# Side-chain chemistry at an antibody interface with a YbjN domain protein

An acidic surface is a demanding one for an antibody to cover, because carboxylates that lose their water need polar partners in return. The site considered here, on a YbjN domain-containing protein from Croceibacterium atlanticum, mixes such groups with amides and exposed hydrophobic side chains across its strands and loops.

Target sequence: MLVKRLPIAAAMALAFAATPAMAQDGAECPAGLVCASEPQTVVDALERAGLEPELGTDDQGDPKIVGQHGNWTFNLFFYDCVDNADCKALQFEIAFNNDDGLNTLELANEWNRTKRFGQLSLGENDLLNFSYDVTAVGGLTQDNFADVADWWIVLLDGLSDFFMDHGA

Starting antibody Fv: VH: QVQLLESGAVLARPGTSVKISCKASGFTDTRYSIHWVKQRPGQGLEWIGGNNVHRDTPMYDPKFQGRVTITADTSTSTVFMELSSLRSEDTAVYYCARYDRYTPDYWGQGTLVTVSS VL: DIQMTQSPSSLSASVGDRVTITCKASQDIYNELSWYQQKPEKAPKSLIYYASVLADGVPSRFSGSGSGTDYTLTISSLQPEDFATYYCLQTNNLPLTFGGGTKVEIK

Backbone model:
């Protein structure tokens, strides 16, 4: 008697309407977003920005992308990963050796006090690092990430001009 | 002073297992990985795998996966390598090395593992 | 996997000689290459990282150069303590891979 009313049409439709919720339980990146949890979405977005991405793996076992802008090669590191996956943050990064003797704490501080988003730091043996961190919890819209990528391009072009103004 | 200190030499029989350790001390940065490198007598250097000292997430060269287990004890900043089903070709010095971004820049003294038949 | 071809496998040289050692990668490694010196029964010692950056405490007679797939370690004037085996390592992508080594011997 309880099963003669086939709630299958209503209950199957309602139960199978819950099927999208079950798919959401296993999904890390909503369709159409750019997510650090799905490195290929980041690769595709960087390709659209003309940054020539190549996906690989860093020394921690986490995803890493190598990109190009002009004659400069940069890294995109993935952070806040669980078991080398399901990452939640990104860091654009490029490093410069001190062949020309320009890498100083004064140079780094002049950039950092006058510029937004990107930071310079002087490391061991005067290696100069430039980084730009982006939180990506829950994913970014395509327009939001396109703006992130555009800022990285502006930062690299600005850094090039900054080096030239300081004797590069 | 920064250093990596490895456990002492081991003499083992074929078919058994060995577990060796690498303790990191004196480092102010905690976001680094410890890597294991094998060197057979008279041979070159070969990467085995590694682990991050603060989150215990191992990585392996596929050639060693299945026989090697790399773990970390984050409370003691110690990374372990266990090699199972030992064979004569596992006789080697095993180095640990700290890697941070661009290079393994600190090396342990090496642990000799001898597998005698 | 990135293959590292190091050459020569050995060389003989005299004190004062200029020595060059090369590593060729099977693909671009974006200057993520290190050079190590190893003396018998000792751990490797870092010489150069990021292709050209001299490690702390390493004498200035050592230098690294190159880009893309082709990298070179140079010892400008060989000293008695430089007779050793030299290795390159690429760290651009996992698995990490060493060159086969170059044994520098006294002539």
């Amino acid at each position: 008697m309880l099963v003669k009313r086939l709630p299958i049409a209503a209950a199957m439709a309602l139960a199978f309407a819950a099927t999208p919720a079950m798919a959401q339980d296993g999904a890390e990146c909503p369709a159409g977003l750019v997510c650090a949890s799905e490195p290929q979405t980041v690769v595709d977005a960087l390709e659209r920005a003309g940054l020539e991405p190549e996906l690989g793996t860093d020394d921690q076992g986490d995803p890493k992308i190598v990109g190009q802008h002009g004659n400069w090669t940069f890294n995109l590191f993935f952070y806040d990963c669980v078991d080398n996956a399901d990452c939640k943050a990104l860091q654009f990064e490029i490093a410069f050796n001190n062949d020309d003797g320009l890498n100083t704490l004064e140079l780094a501080n002049e950039w950092n006090r006058t510029k937004r988003f990107g930071q310079l730091s002087l490391g061991e043996n005067d290696l100069l690092n430039f980084s730009y961190d982006v939180t990506a919890v829950g994913g970014l819209t395509q327009d939001n990430f396109a703006d992130v990528a555009d800022w990285w391009i502006v930062l690299l072009d600005g850094l090039s001009d900054f080096f030239m103004d300081h004797g590069a | 002073q920064v250093q990596l200190l490895e456990s002492g030499a081991v003499l083992a029989r074929p078919g058994t297992s060995v577990k060796i350790s690498c303790k990191a001390s004196g480092f102010t940065d905690t976001r680094y990985s410890i890597h294991w490198v094998k060197q057979r007598p008279g041979q070159g250097l070969e990467w085995i795998g590694g682990n991050n000292v603060h989150r215990d997430t191992p990585m392996y060269d596929p050639k060693f996966q299945g026989r090697v287990t790399i773990t970390a004890d984050t409370s003691t900043s110690t990374v372990f390598m266990e090699l199972s089903s030992l064979r004569s070709e596992d006789t080697a010095v095993y180095y640990c090395a700290r890697y941070d971004r661009y290079t393994p820049d600190y090396w342990g003294q090496g642990t000799l593992v001898t597998v005698s038949s | 996997d990135i293959q590292m071809t190091q050459s020569p496998s050995s060389l003989s040289a005299s004190v004062g000689d200029r020595v060059t050692i090369t590593c060729k990668a099977s693909q671009d490694i974006y200057n993520e290459l290190s050079w190590y010196q190893q003396k018998p029964e000792k751990a490797p010692k870092s010489l150069i990282y990021y292709a050209s950056v001299l490690a702390d405490g390493v004498p200035s007679r050592f230098s690294g150069s190159g880009s893309g797939t082709d990298y070179t370690l140079t010892i400008s004037s060989l000293q008695p303590e430089d007779f050793a085996t030299y290795y390159c390592l690429q760290t651009n992508n996992l698995p990490l891979t060493f060159g086969g080594g170059t044994k520098v011997e006294i002539k």

All structures and rankings are computed predictions, and none has been tested by experiment. Numbering is sequential along each chain. Antibody residues are marked heavy or light, and unmarked residues belong to the target. Each candidate is compared with the reference, the best design up to that point.

## The loop around Gln60 and the neighboring strand

The first candidate, heavy p.Arg55Met + light p.Asn92Asp, ranks far worse than the starting design. In the reference, heavy Arg55 of CDR-H2 forms a salt bridge with Asp62 and hydrogen-bonds to the Gln60 backbone, while the backbone of light Asn92 in CDR-L3 bonds to Lys64. The candidate has no reliable pose. Methionine cannot replace arginine's polar interactions, although the added light-chain charge may also matter.

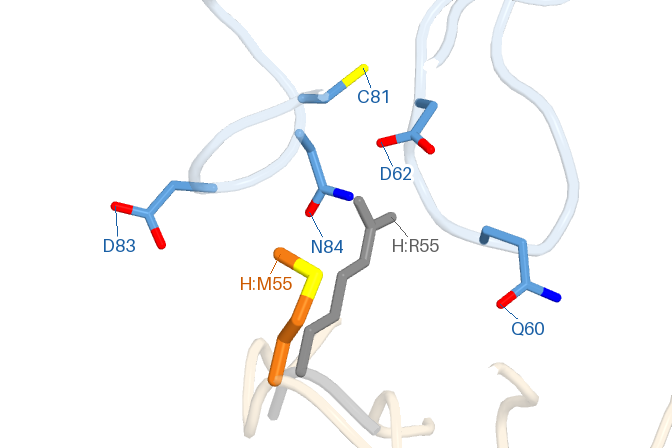
Heavy p.Arg55Met near Gln60 and Asp62, with the old side chain gray, the new one orange and target residues blue. The close-ups each come from a single predicted structure, whose polar contacts are dashed; only those that persist from model to model count as bonds in the text.

Heavy p.Ser33Thr + light p.Asn92Leu scores far below the reference. Heavy Ser33 of CDR-H1 only grazes Asp59 and Gln60, and leucine could in principle keep the backbone bond of light Asn92. The old contacts therefore do little to explain why no dependable pose emerges.

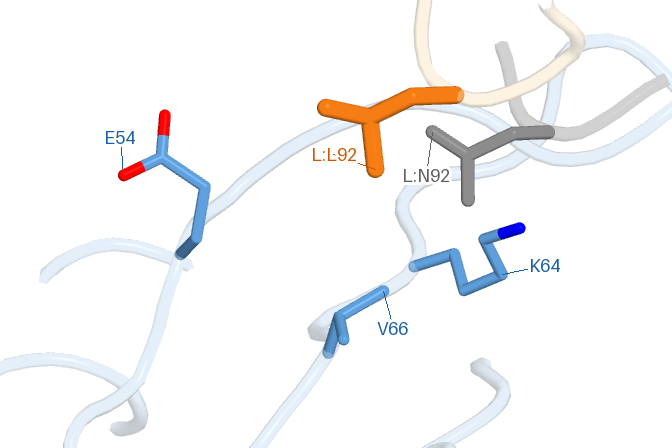
Light p.Asn92Leu beside Glu54, Lys64 and Val66.

The calculation strongly disfavors heavy p.Asn52Gln + heavy p.Met59Ser. In CDR-H2, heavy Asn52 hydrogen-bonds to Gln60 and heavy Met59 lies against Asp59 and Gln60. Lengthening the amide while shortening its neighbor may spoil the fit to this loop, but the new placement is too uncertain to tell.

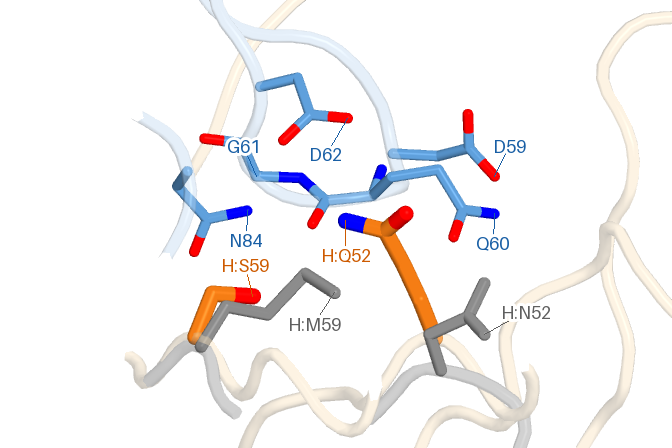
Heavy p.Asn52Gln + heavy p.Met59Ser, laid onto the earlier pose near Asp59 and Gln60.

## The sheet face and its flanking loops

Heavy p.Arg31Asp + light p.Val53Thr ranks better, and both swaps enter the reference. Light Val53 of CDR-L2 merely brushes Asn97, Asn125 and Leu127, whereas threonine hydrogen-bonds to Asn97 and packs against Asn125. A hydroxyl on a side chain of similar size plausibly suits these amides. In CDR-H1, heavy Arg31 rested on Tyr79, and its replacement only skims Gln60.

Nearby, heavy Arg101 exchanges its hydrogen bond to Tyr79 for a salt bridge with Asp59, and heavy Tyr99 loses its packing on Asp59. Light Tyr49 gains packing on Asn125, and light Tyr50 a backbone bond to Asn97. Neither swap can be credited alone.

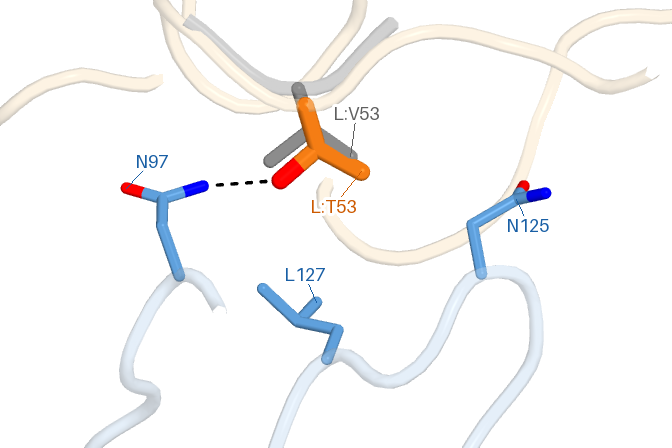
Light p.Val53Thr among Asn97, Asn125 and Leu127.

With heavy p.Arg101Lys + light p.Tyr49His, the candidate scores far below this new reference and cannot be placed with confidence. Heavy Arg101 of CDR-H3 pairs with Asp59 and packs on Phe77, though it lies near the like charge of Lys64. Light Tyr49, a framework residue, bonds to Asn125 and the Glu124 backbone. Lysine keeps the charge without the flat guanidinium group, and histidine has less reach than tyrosine, so either could be responsible.

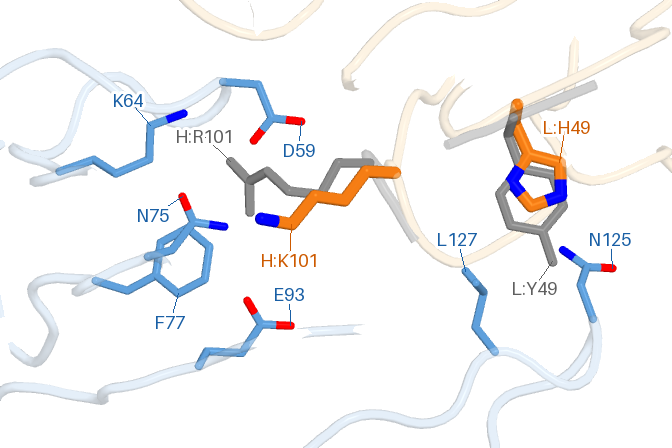
Heavy p.Arg101Lys + light p.Tyr49His, with Asp59, Lys64, Phe77 and Asn125.

Heavy p.Thr103Ser + light p.Tyr50Asp also ranks far worse, leaving no trustworthy pose. Heavy Thr103 of CDR-H3 hardly reaches Glu124, but light Tyr50 of CDR-L2 covers Ala95, Asn97 and Leu127. Putting a carboxylate on that largely nonpolar patch is the likelier cost.

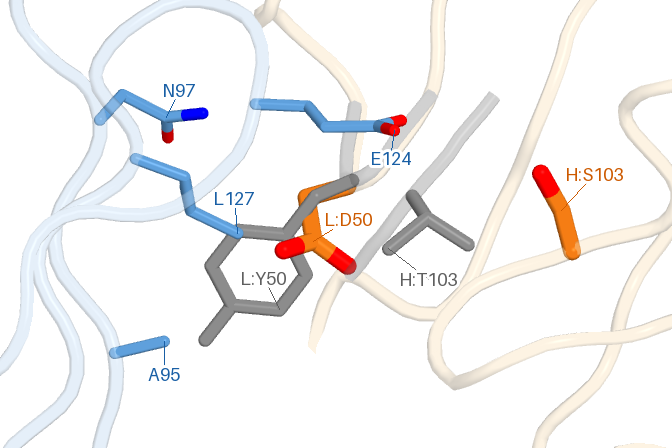
Light p.Tyr50Asp + heavy p.Thr103Ser, laid onto the earlier pose near Ala95, Glu124 and Leu127.

Heavy p.Tyr102Phe + heavy p.Tyr106Ser is strongly disfavored, and its pose is unresolved. From CDR-H3, heavy Tyr102 hydrogen-bonds to Asn75 and Glu93 while packing on Glu93, Ala95 and Leu127. Phenylalanine lacks the hydroxyl that suits those polar partners. Heavy Tyr106 has no lasting target contact, but losing its ring could unsettle the loop.

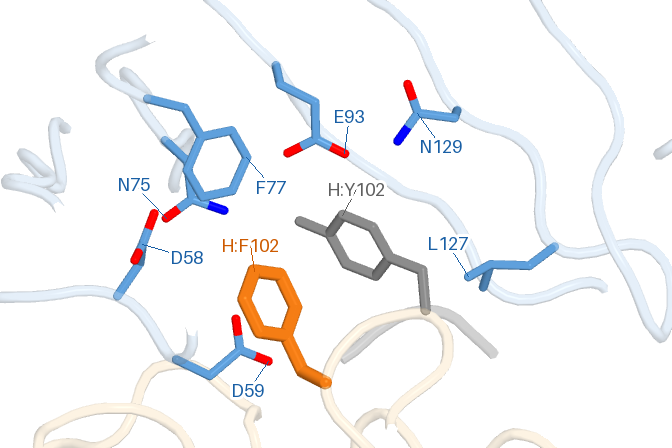
Heavy p.Tyr102Phe, laid onto the earlier pose near Asn75, Glu93 and Leu127.

The pair heavy p.Asp100Glu + light p.Tyr50Gln scores far below the reference, again without a credible pose. Heavy Asp100 of CDR-H3 has only marginal contact with Asp59. Since neutral glutamine fails to rescue light position 50, the missing ring may matter more than charge, although both variants come with a second swap.

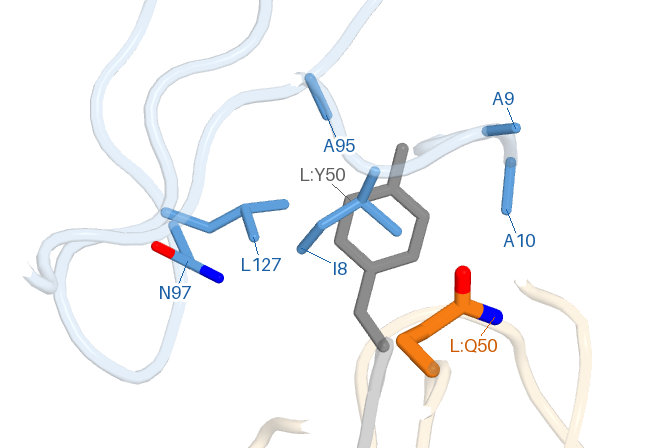
Light p.Tyr50Gln near Ala95, Asn97 and Leu127.

Heavy p.Arg101His + light p.Ala51Thr is favored by the calculation and becomes the reference. Heavy His101 gives up the salt bridge but hydrogen-bonds to Asp59 through side chain and backbone, and packs on Asp58 and Phe77. The like-charge contact with Lys64 disappears. A compact, mostly neutral ring may suit this mixed environment better than arginine or lysine. Elsewhere, light Glu32 gains a hydrogen bond to Asn75 and light Asn92 loses one to Lys64. Light position 51 in CDR-L2 makes no steady contact before or after, though an indirect contribution remains possible.

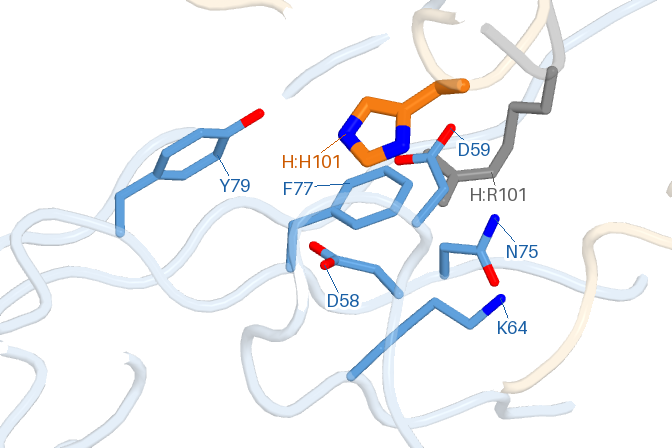
Heavy p.Arg101His among Asp58, Asp59, Lys64 and Phe77.

Against this reference, heavy p.Asp100Phe + light p.Thr53Tyr ranks far worse. Heavy Asp100 lies at the fringe of Asp59 and Gln60, and light Thr53 bonds to Asn97. No convincing pose results, perhaps because large rings crowd positions that held small polar groups.

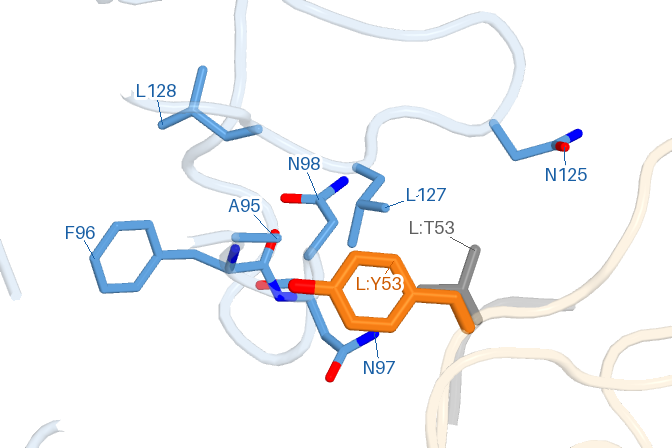
Light p.Thr53Tyr, laid onto the earlier pose near Asn97, Asn125 and Leu127.

## The rim and center of the footprint

The calculation strongly disfavors heavy p.Pro58Leu + heavy p.Met59Ile and finds no secure placement. Heavy Pro58 scarcely meets Asn84, but it may shape CDR-H2. Branched isoleucine may also follow Asp59 and Gln60 less closely than flexible methionine does.

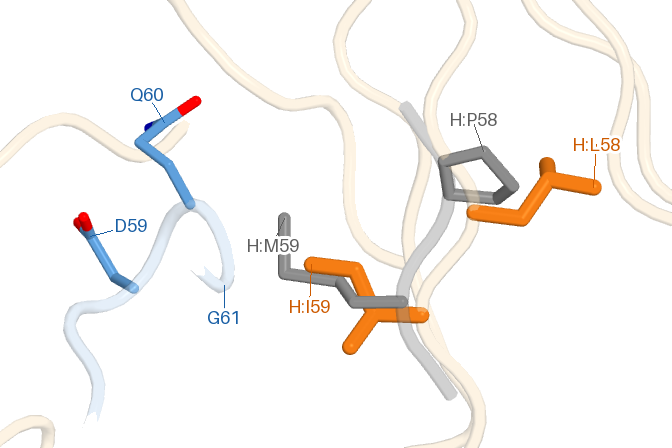
Heavy p.Pro58Leu + heavy p.Met59Ile beside Asp59, Gln60 and Gly61.

Light p.Tyr30Trp + light p.Asp56Leu scores far below the reference. In CDR-L1, tryptophan keeps the packing on Val66 and Thr73 and adds Gln68, but loses tyrosine's hydrogen bond to Glu54. In CDR-L2, leucine removes an unfavorable charge near Glu124, yet replaces a hydrogen bond to Asn125 with packing. The added nonpolar contact apparently does not repay the lost polar bonds.

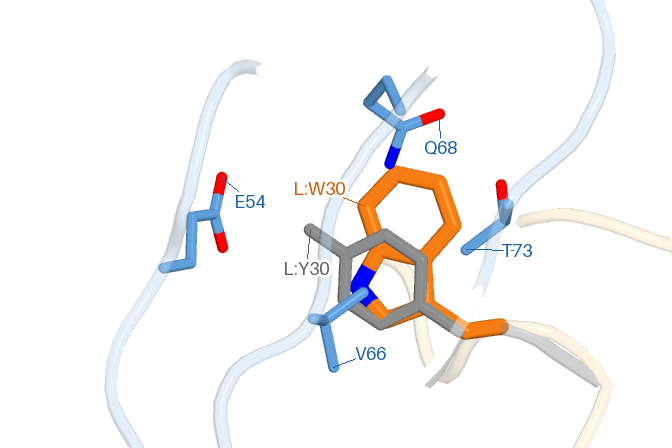
Light p.Tyr30Trp beside Glu54, Val66, Gln68 and Thr73.

Light p.Tyr50Ala + light p.Ser52Tyr ranks far worse, with an indeterminate pose. Alanine withdraws the ring from Ala95 and Leu127, while tyrosine displaces the small CDR-L2 hydroxyl that bonds to Asn97 and Asp99. Moving the aromatic group along the loop seems to serve neither position.

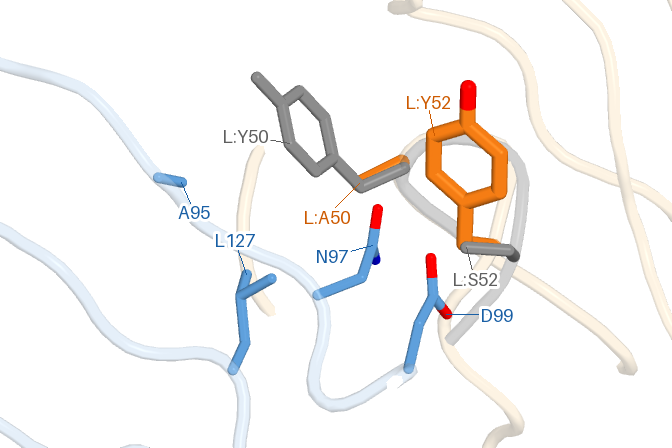
Light p.Tyr50Ala + light p.Ser52Tyr, laid onto the earlier pose near Ala95, Asn97, Asp99 and Leu127.

Heavy p.Met59Leu + heavy p.Tyr102Asn is strongly disfavored. Heavy Leu59 packs on Gln60 and Gly61 but leaves Asp59. Heavy Asn102 retains only Leu127, losing Asn75, Glu93 and Ala95. Heavy His35 also loses its bond to the Asp59 backbone, and heavy His101 loses a bond to Asp59 and its packing on Asp58. Together with the phenylalanine variant, this suggests that heavy position 102 needs both ring and hydroxyl.

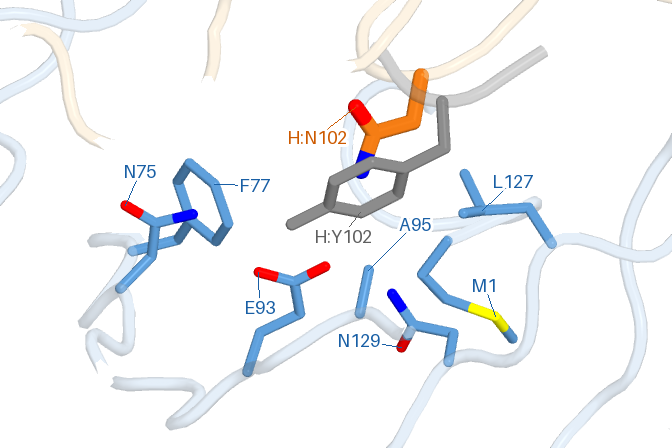
Heavy p.Tyr102Asn near Asn75, Glu93, Ala95 and Leu127.

## The interface as a whole

The best design carries heavy p.Arg31Asp + heavy p.Arg101His + light p.Ala51Thr + light p.Val53Thr. It ranks far better than the start, and its predicted interface is confident.

Final sequence: VH: QVQLLESGAVLARPGTSVKISCKASGFTDTDYSIHWVKQRPGQGLEWIGGNNVHRDTPMYDPKFQGRVTITADTSTSTVFMELSSLRSEDTAVYYCARYDHYTPDYWGQGTLVTVSS VL: DIQMTQSPSSLSASVGDRVTITCKASQDIYNELSWYQQKPEKAPKSLIYYTSTLADGVPSRFSGSGSGTDYTLTISSLQPEDFATYYCLQTNNLPLTFGGGTKVEIK

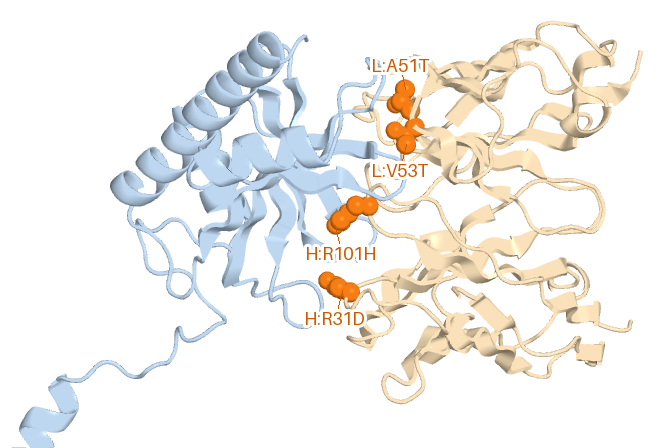
The final complex, with the target pale blue, the antibody pale orange and side chains that differ from the start as orange spheres.

The predictions favor aromatic cover of the sheet combined with well-placed hydrogen bonds. This means tyrosine at heavy 102 for Asn75 and Glu93, at light 50 for Ala95 and Leu127, at light 30 for Glu54 and Val66, and at light 49 for Asn125. The loop from Asp58 to Asp62 is best met by histidine at heavy 101, asparagine at heavy 52, methionine at heavy 59 and arginine at heavy 55. Asn97 suits small hydroxyl side chains at light 52 and 53, and Lys64 pairs with light Glu32.

The calculation disfavors candidates that strip these tyrosines of ring or hydroxyl, put bulk at small polar positions, or trade hydrogen bonds for nonpolar packing. Because every swap comes paired with another, these preferences remain inferences about each position.